Mutations in an antibody Fv directed at an Arf-GAP domain-containing protein

Target, a bilaterian Arf-GAP domain-containing protein (possibly a single domain of it): MAASAKRKQEEKHLKLLREMSSLPPNRKCFDCDQRGPTYTDMTVGSFVCTSCSGILRGLNPPHRVKSISMTTFTQQEIEFLQKHGNEVSINYRIPSDKHF

Starting Fv: VH: EVKLHQSGAELVNPGASVKISCKAPGYTFSLYKTEWVKQRPGHGLEWIGEIDIWDGLINYNEKFKDKATFTADTSSNTAYMQLSSLTSDDSAVYYCAKDLFDYWGQGTTVTVSS VL: DIELTQSPSSMYASLGERVTITCKASQDSSFALNWFQQKPGKSPKTLIYHTDDLMDGVPSRFSGSGSGQDYSLIISSLEFEDMGIYYCLQLFRLPYTFGGGTKLELK

Predicted complex (target, then binder):
């Protein structure tokens, strides 16, 4: 009972994330423009590819990154991403020269 | 729980085609990618490619772009990989996997006879 | 393509022993590295994703570490059920590529 309800909640959140990541501003990685993001950058509210998620995790200070499909999101995290996304988060973008 | 059930072993003639199914009843199929992998005895594993069921985006490994074709049927929660123009080099175990390899199917052995 | 080199290719270890398996990437893979186990007659089973994140249901004796080009899978205290072949997998750059495997056998 509780495990089945938990799975349904997780897939509800995943569906919202898939809907958000399919919107034109979000369907490309925020940092490198590769299509099909697989992670979120929870520090700035952007959608990124797996390779950029690793780079962001290695920054100083590191960004908090979460796998879209392999982690669970809270309702607050979903709402944060709904309010931001790649288009809104452009104002908080880390300069690309820090990715090297 | 999460299960990927692949179609059974295939014995096929050179030059023929084979279609491997990957049925995914334990999760909401349309939310996830399906990955495809080739494993030959003694040769390790090779990524064939992936299909994102949500938006239909397909990425093929360049090595397999003329060999493999991915399709899916969301009404039956099944992904398919067709291998064409089979040769002995195509004899292998083929796996499907859910999303970025979080869960794997049991494998499908394809044997191309002479 | 990013080439992954695992070491050792095979090994024997005793129950309770700490086991370390390494994976060296030909280029920086920036934490985008997974580990999975394959036992004879069984589906492959992913243990760790993104270098050190443990999959649900995987025993806590498994851990991962690394960055850049150098990654490790660690079994803190070997159990009988841990026999099998271990692979690393990079998800940093297409095409995704696999290590050659490490066969772990009990003494």
């Amino acid at each position: 009972m509780a495990a089945s309800a938990k799975r349904k909640q997780e897939e509800k959140h995943l569906k919202l994330l898939r809907e958000m990541s399919s919107l034109p501003p979000n369907r490309k990685c925020f940092d490198c423009d590769q299509r099909g993001p697989t992670y979120t950058d929870m520090t700035v509210g952007s959608f990124v590819c797996t390779s950029c998620s690793g780079i962001l995790r290695g920054l100083n200070p590191p960004h908090r990154v979460k796998s879209i499909s392999m982690t669970t999101f809270t309702q607050q995290e979903i709402e944060f991403l709904q309010k931001h996304g790649n288009e809104v988060s452009i104002n908080y973008r880390i300069p690309s020269d820090k990715h090297f | 729980e999460v299960k990927l059930h692949q179609s059974g072993a295939e014995l096929v003639n050179p030059g023929a085609s084979v279609k491997i199914s990957c049925k995914a009843p334990g999760y909401t199929f349309s939310l996830y990618k399906t990955e495809w992998v080739k494993q030959r005895p003694g040769h390790g594993l090779e990524w064939i490619g992936e299909i994102d069921i949500w938006d239909g985006l397909i990425n093929y490994n360049e090595k397999f772009k003329d060999k493999a074709t991915f399709t899916a049927d969301t009404s039956s929660n099944t992904a398919y990989m067709q291998l064409s123009s089979l040769t002995s080099d195509d004899s292998a175990v083929y796996y499907c996997a859910k999303d970025l390899f979080d869960y794997w199917g049991q494998g499908t052995t394809v044997t191309v006879s002479s | 393509d990013i080439e992954l080199t695992q070491s050792p290719s095979s090994m024997y270890a005793s129950l309770g022993e700490r086991v370390t398996i390494t994976c060296k990437a030909s280029q920086d893979s920036s934490f985008a590295l997974n580990w999975f186990q394959q036992k004879p007659g069984k589906s492959p089973k992913t243990l760790i994703y993104h270098t050190d994140d443990l999959m649900d249901g995987v025993p806590s004796r498994f851990s991962g570490s690394g960055s850049g080009q150098d990654y490790s899978l660690i079994i803190s205290s070997l159990e009988f059920e841990d026999m099998g072949i271990y692979y690393c997998l990079q998800l940093f750059r297409l095409p995704y590529t696999f290590g050659g495997g490490t066969k772990l056998e009990l003494k």

The site included a helical stretch from R7 to S22, a second from T50 to G58, the strand residues T38, Y39 and S67, and the loop residues R35, G36 and S69 to T71. Heavy- and light-chain residues carry the prefixes H: and L: and are numbered sequentially along each chain; unprefixed residues belong to the target. All structures and binding effects described here were computed predictions, not measurements.

Initially, CDR-H1 and CDR-H2 lay along the first helix, CDR-H3 met T38 and S69, and the light chain covered the second helix, Y39 and M70. Each design was built from and compared with the working design, the best obtained up to that point.

The first design combined G to H at position H:26, D to Y at position L:52 and F to W at position L:92. Its predicted hold on the target was weaker, and it was dropped. Originally, H:G26 had grazed R7, L:D52 had formed a salt bridge with R57, and L:F92 had rested on S51 and I55. The variant could not be placed reliably, so neither the lost charge nor the added bulk could be singled out.

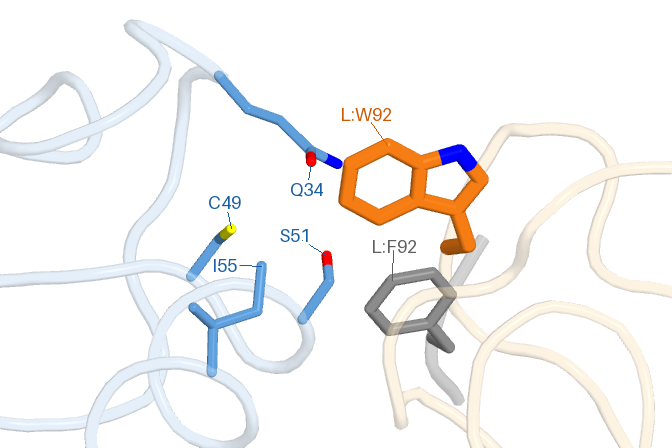
F to W at position L:92 near Q34, C49, S51 and I55, with the old side chain gray, the new one orange and target residues blue. The close-ups each come from a single predicted structure, whose polar contacts are dashed; the text follows the consensus of the predictions, so the two can differ.

D to Q at position H:99, in CDR-H3, looked like an improvement in the prediction and gave the new working design. The aspartate had hydrogen-bonded to S69, whereas the glutamine lay against T38, and L:F92 gained a backbone hydrogen bond to S51. A longer, neutral side chain may have been easier to bury beside these uncharged residues.

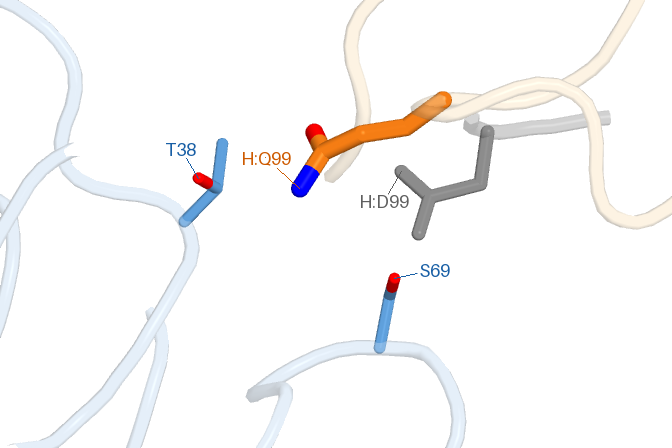
D to Q at position H:99, with T38 and S69.

With S to D at position L:30, in CDR-L1, the modelled interface was likely worse, and the serine was kept. The aspartate extended the contact from G54 to I55, and H:K33 gained a hydrogen bond to the G36 backbone, but the bond from L:F92 to S51 disappeared. Placing a carboxylate against a nonpolar patch probably carried a cost.

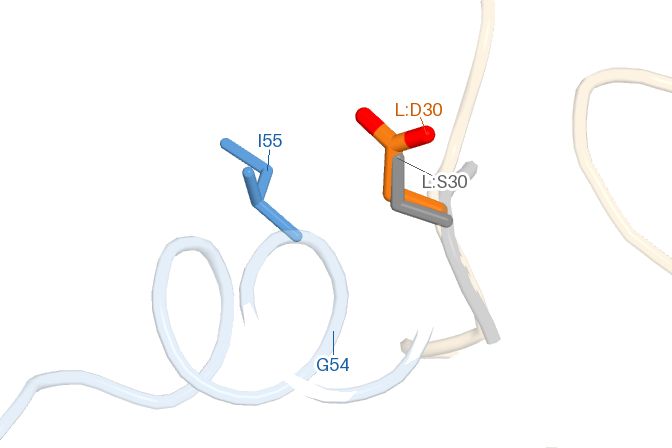
S to D at position L:30, with G54 and I55.

Once L to I at position L:91 was made, the predicted interaction was undermined, and the mutation was discarded. This CDR-L3 leucine had only brushed T50 and S51, while isoleucine packed against T50. The contacts did not explain the decline.

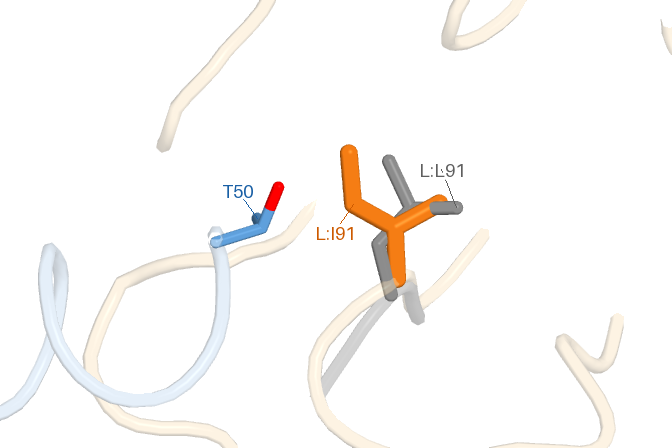
L to I at position L:91, with T50.

In the variant with F to Q at position L:31, the predicted hold was far weaker, and phenylalanine was retained. Its ring had lain over G54 and R57, and with glutamine no dependable binding arrangement emerged. Glycine leaves an exposed flat patch on a helix, which an aromatic ring probably covered better than a flexible amide.

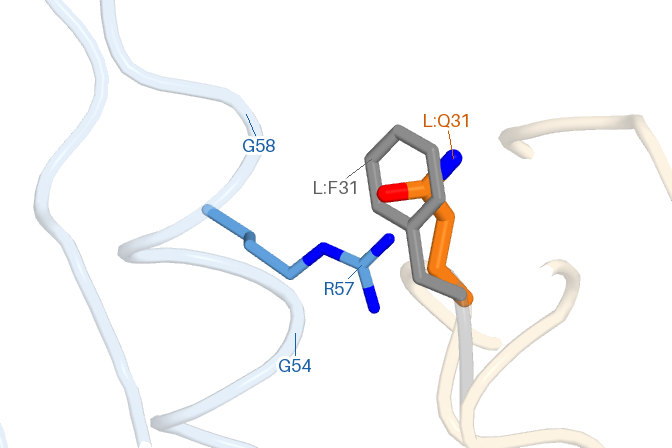
F to Q at position L:31, with G54, R57 and G58.

F to L at position L:92 looked like a large step backward in the model and was not kept. The phenylalanine had packed against S51 and I55 while its backbone bonded to S51. The leucine variant could not be positioned with confidence, suggesting that hydrophobicity alone did not replace the ring's shape and reach.

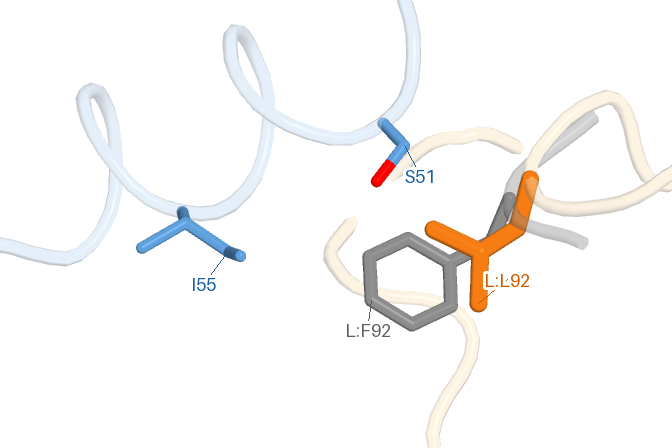
F to L at position L:92, with S51 and I55.

For D to G at position H:102, the computed interface was likely better, and this became the working design. The aspartate had pressed against M70, which glycine scarcely reached. Meanwhile H:L100 gained packing against Y39 and T50, and H:N59 bonded to the Q34 backbone. Removing a charge beside methionine, or freeing the CDR-H3 backbone, may have let the loop settle closer.

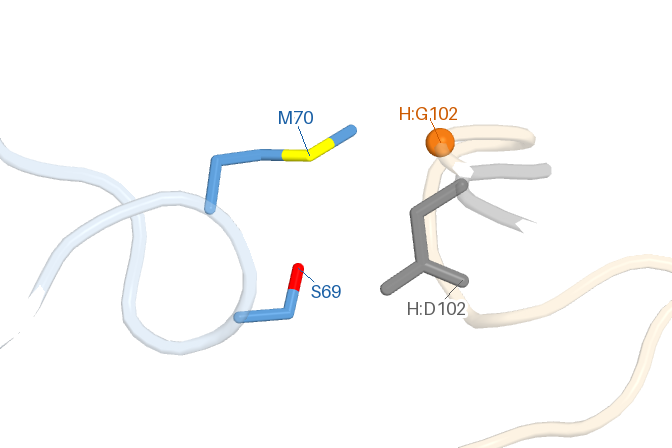
D to G at position H:102, with S69 and M70.

Once E to K at position H:50, L to V at position H:57 and D to T at position L:52 were made together, the predicted interaction was weakened, and the set was dropped. The slight contact at H:50 moved from R35 to Q34, valine lost the leucine's packing against R35, and threonine reduced the R57 salt bridge to a hydrogen bond. H:K33 also approached the like-charged R18, and H:D55 lost a salt bridge to R27. A less acidic binder plausibly suited these arginines poorly, although no mutation was isolated.

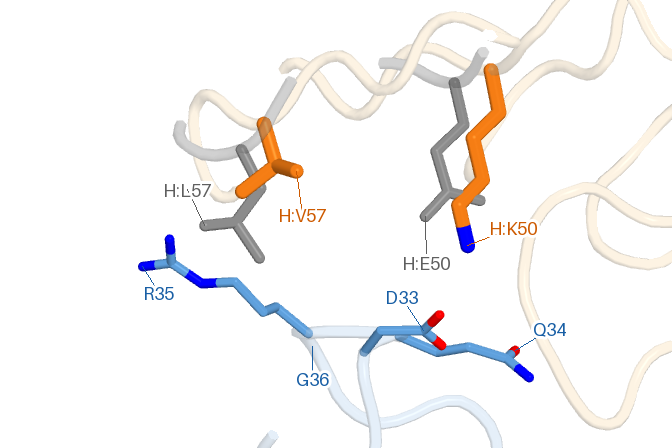
L to V at position H:57 and E to K at position H:50, with D33, Q34, R35 and G36.

In the variant with K to T at position H:33, L to T at position H:100 and H to D at position L:50, the predicted hold was weaker, so the working design stood. H:T33 lost the lysine's hydrogen bond to the R35 backbone. H:T100 kept T38 and bonded to S69 but gave up Y39, T50 and M70. L:D50 bonded to Y39 but lost the histidine's side-chain bonds to S53 and R57. Any of these losses could have contributed.

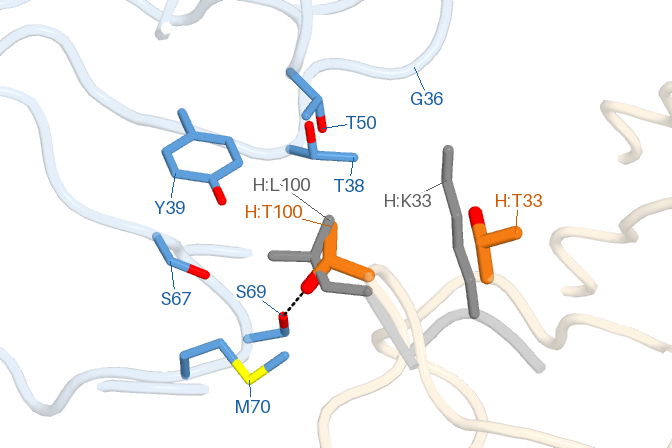
L to T at position H:100 and K to T at position H:33, with G36, T38, Y39, T50, S67, S69 and M70.

Y to H at position H:32, in CDR-H1, looked like a step backward computationally and was discarded. Both rings packed against L14 and S69. Despite some gains elsewhere, H:W54 lost its bond to the R18 backbone, and H:D55 lost salt bridges to R18 and R27. The smaller ring may have altered how the neighboring CDR-H2 was seated.

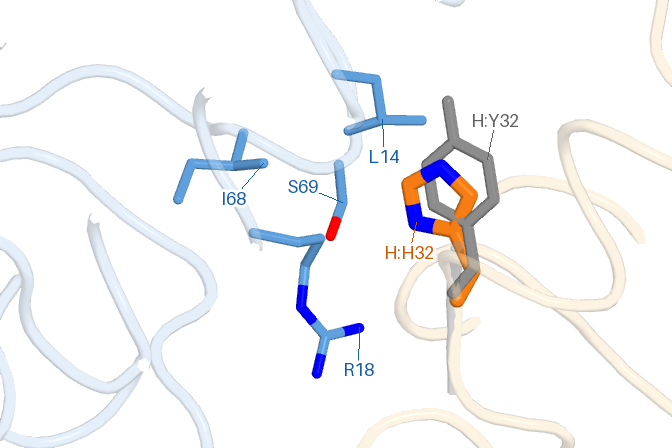
Y to H at position H:32, with L14, R18, I68 and S69.

With L to F at position L:91, the modelled interface was likely much worse, and leucine again remained. Phenylalanine packed against T50, and the backbone hydrogen bond at this position switched from R35 to T50. The heavy chain lost bonds to R18, R27 and Q34. As with isoleucine, closer contact with T50 brought no benefit, perhaps because a differently shaped side chain disturbed the surrounding fit.

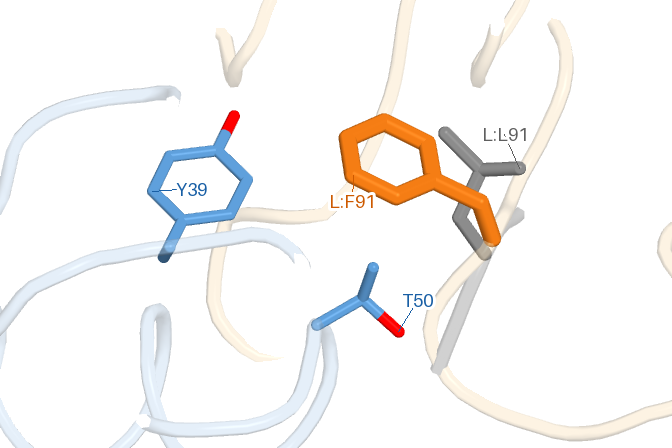
L to F at position L:91, with Y39 and T50.

Once Y to W at position H:27, L to D at position H:100 and A to L at position L:32 were made, the predicted interaction was strengthened, and all three entered the working design. Tryptophan reached R7, where tyrosine had made no lasting contact. H:D100 traded packing against T38, Y39 and T50 for a hydrogen bond to Y39, while still touching M70. L:L32 covered T50, S51 and G54, where alanine had merely grazed T50. Heavy-chain bonds to R27, Q34 and R35 were lost. The new packing may have outweighed these losses, but credit could not be apportioned.

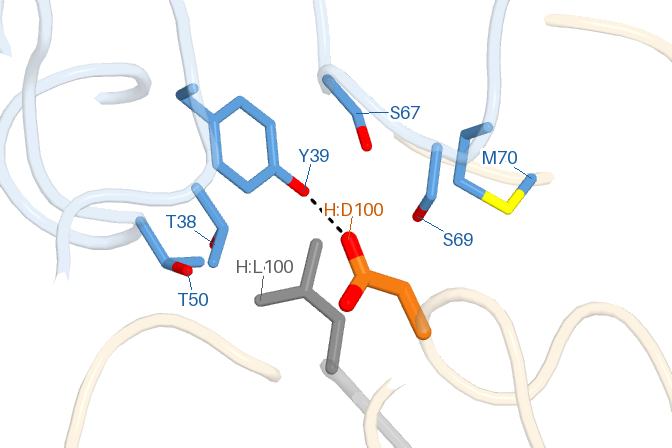
L to D at position H:100, with T38, Y39, T50, S67, S69 and M70.

In the variant with F to Y at position L:92, the predicted hold was far weaker, and the mutation was rejected. Tyrosine still lay against S51 but lost both the backbone bond to it and the contact with I55. The added hydroxyl probably fitted poorly at a spot that required an unsubstituted, nonpolar ring.

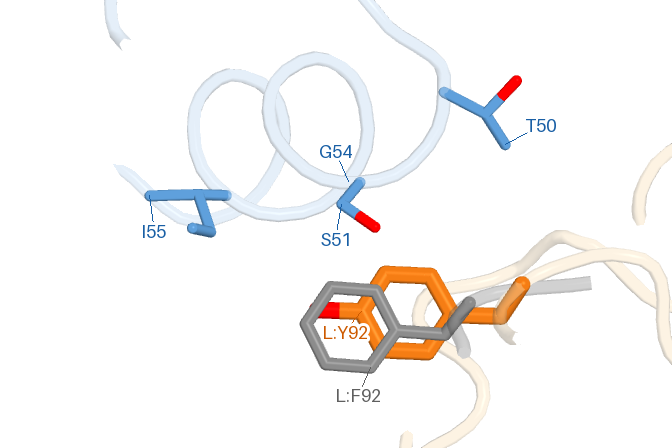
F to Y at position L:92, with T50, S51, G54 and I55.

Together, T to H at position H:28, L to V at position H:31 and R to L at position L:93 looked like a major predicted setback and were not adopted. Histidine lost the threonine's hydrogen bonds to E11. Valine touched only R18, whereas leucine had spanned E11, L14 and K15 and bonded to R18 through its backbone. Position L:93 remained marginal to S51. The loosened grip of CDR-H1 on the first helix was the likeliest, though unisolated, cause.

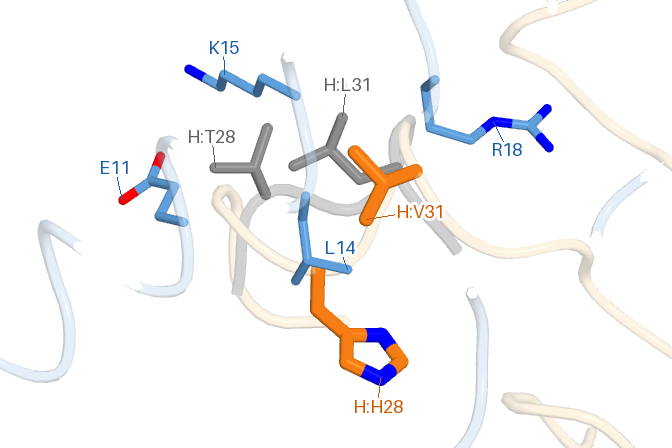
L to V at position H:31 and T to H at position H:28, with E11, L14, K15 and R18.

For L to M at position L:32, Y to H at position L:49 and F to S at position L:92, the computed interface was likely much worse, and the working design was unchanged. Methionine shifted from T50, S51 and G54 to Y39 and T50, while the framework histidine preserved the contact with M70. Serine hardly reached S51 and lost I55, and H:D100 lost its bond to Y39. The result agreed with the earlier sensitivity of L:92, although the other mutations may have contributed.

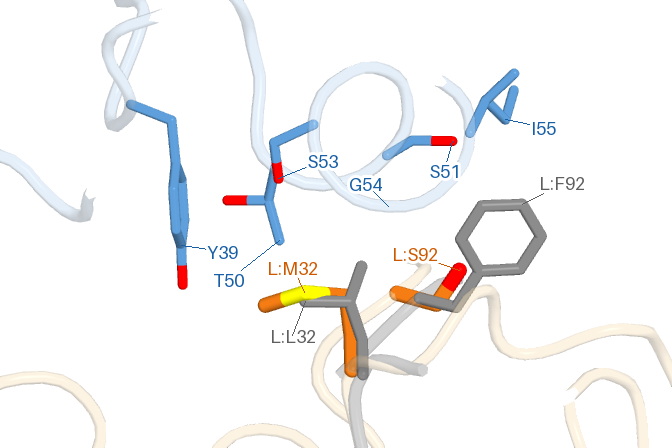
L to M at position L:32 and F to S at position L:92, with Y39, T50, S51, S53, G54 and I55.

The best design overall carried H:W27, H:Q99, H:D100, H:G102 and L:L32. It was predicted to bind far better than the starting Fv, with a confidently modelled interface.

Final Fv: VH: EVKLHQSGAELVNPGASVKISCKAPGWTFSLYKTEWVKQRPGHGLEWIGEIDIWDGLINYNEKFKDKATFTADTSSNTAYMQLSSLTSDDSAVYYCAKQDFGYWGQGTTVTVSS VL: DIELTQSPSSMYASLGERVTITCKASQDSSFLLNWFQQKPGKSPKTLIYHTDDLMDGVPSRFSGSGSGQDYSLIISSLEFEDMGIYYCLQLFRLPYTFGGGTKLELK

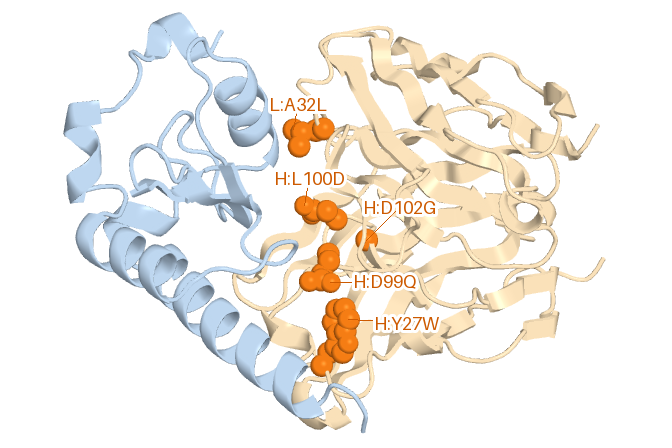
The final complex, with the target pale blue, the binder pale orange and side chains that differ from the start shown as orange spheres.

The predictions favored nonpolar cover over the helix from T50 to G58, most clearly phenylalanine at L:92 against S51 and I55 and at L:31 beside R57 and G58. Leucine at L:32 belonged to a favorable combination, and L:D52 supplied a counter-charge to R57. On the first helix, the favored design kept a small hydrogen-bonding residue at H:28 for E11, leucine at H:31 and tyrosine at H:32 against L14, and H:D52 and H:W54 at R18, with H:W27 reaching R7. In CDR-H3, the predictions preferred neutral glutamine at H:99 and glycine at H:102, and accommodated an aspartate at H:100 bonded to Y39.

The predictions argued against replacing either light-chain phenylalanine, even with tyrosine at L:92, placing an acid at L:30, shrinking the ring at H:32, or exchanging L:L91 for isoleucine or phenylalanine. With less certainty, because the evidence came from combined mutations, they also disfavored removing acids near the target's arginines and disturbing H:T28 and H:L31.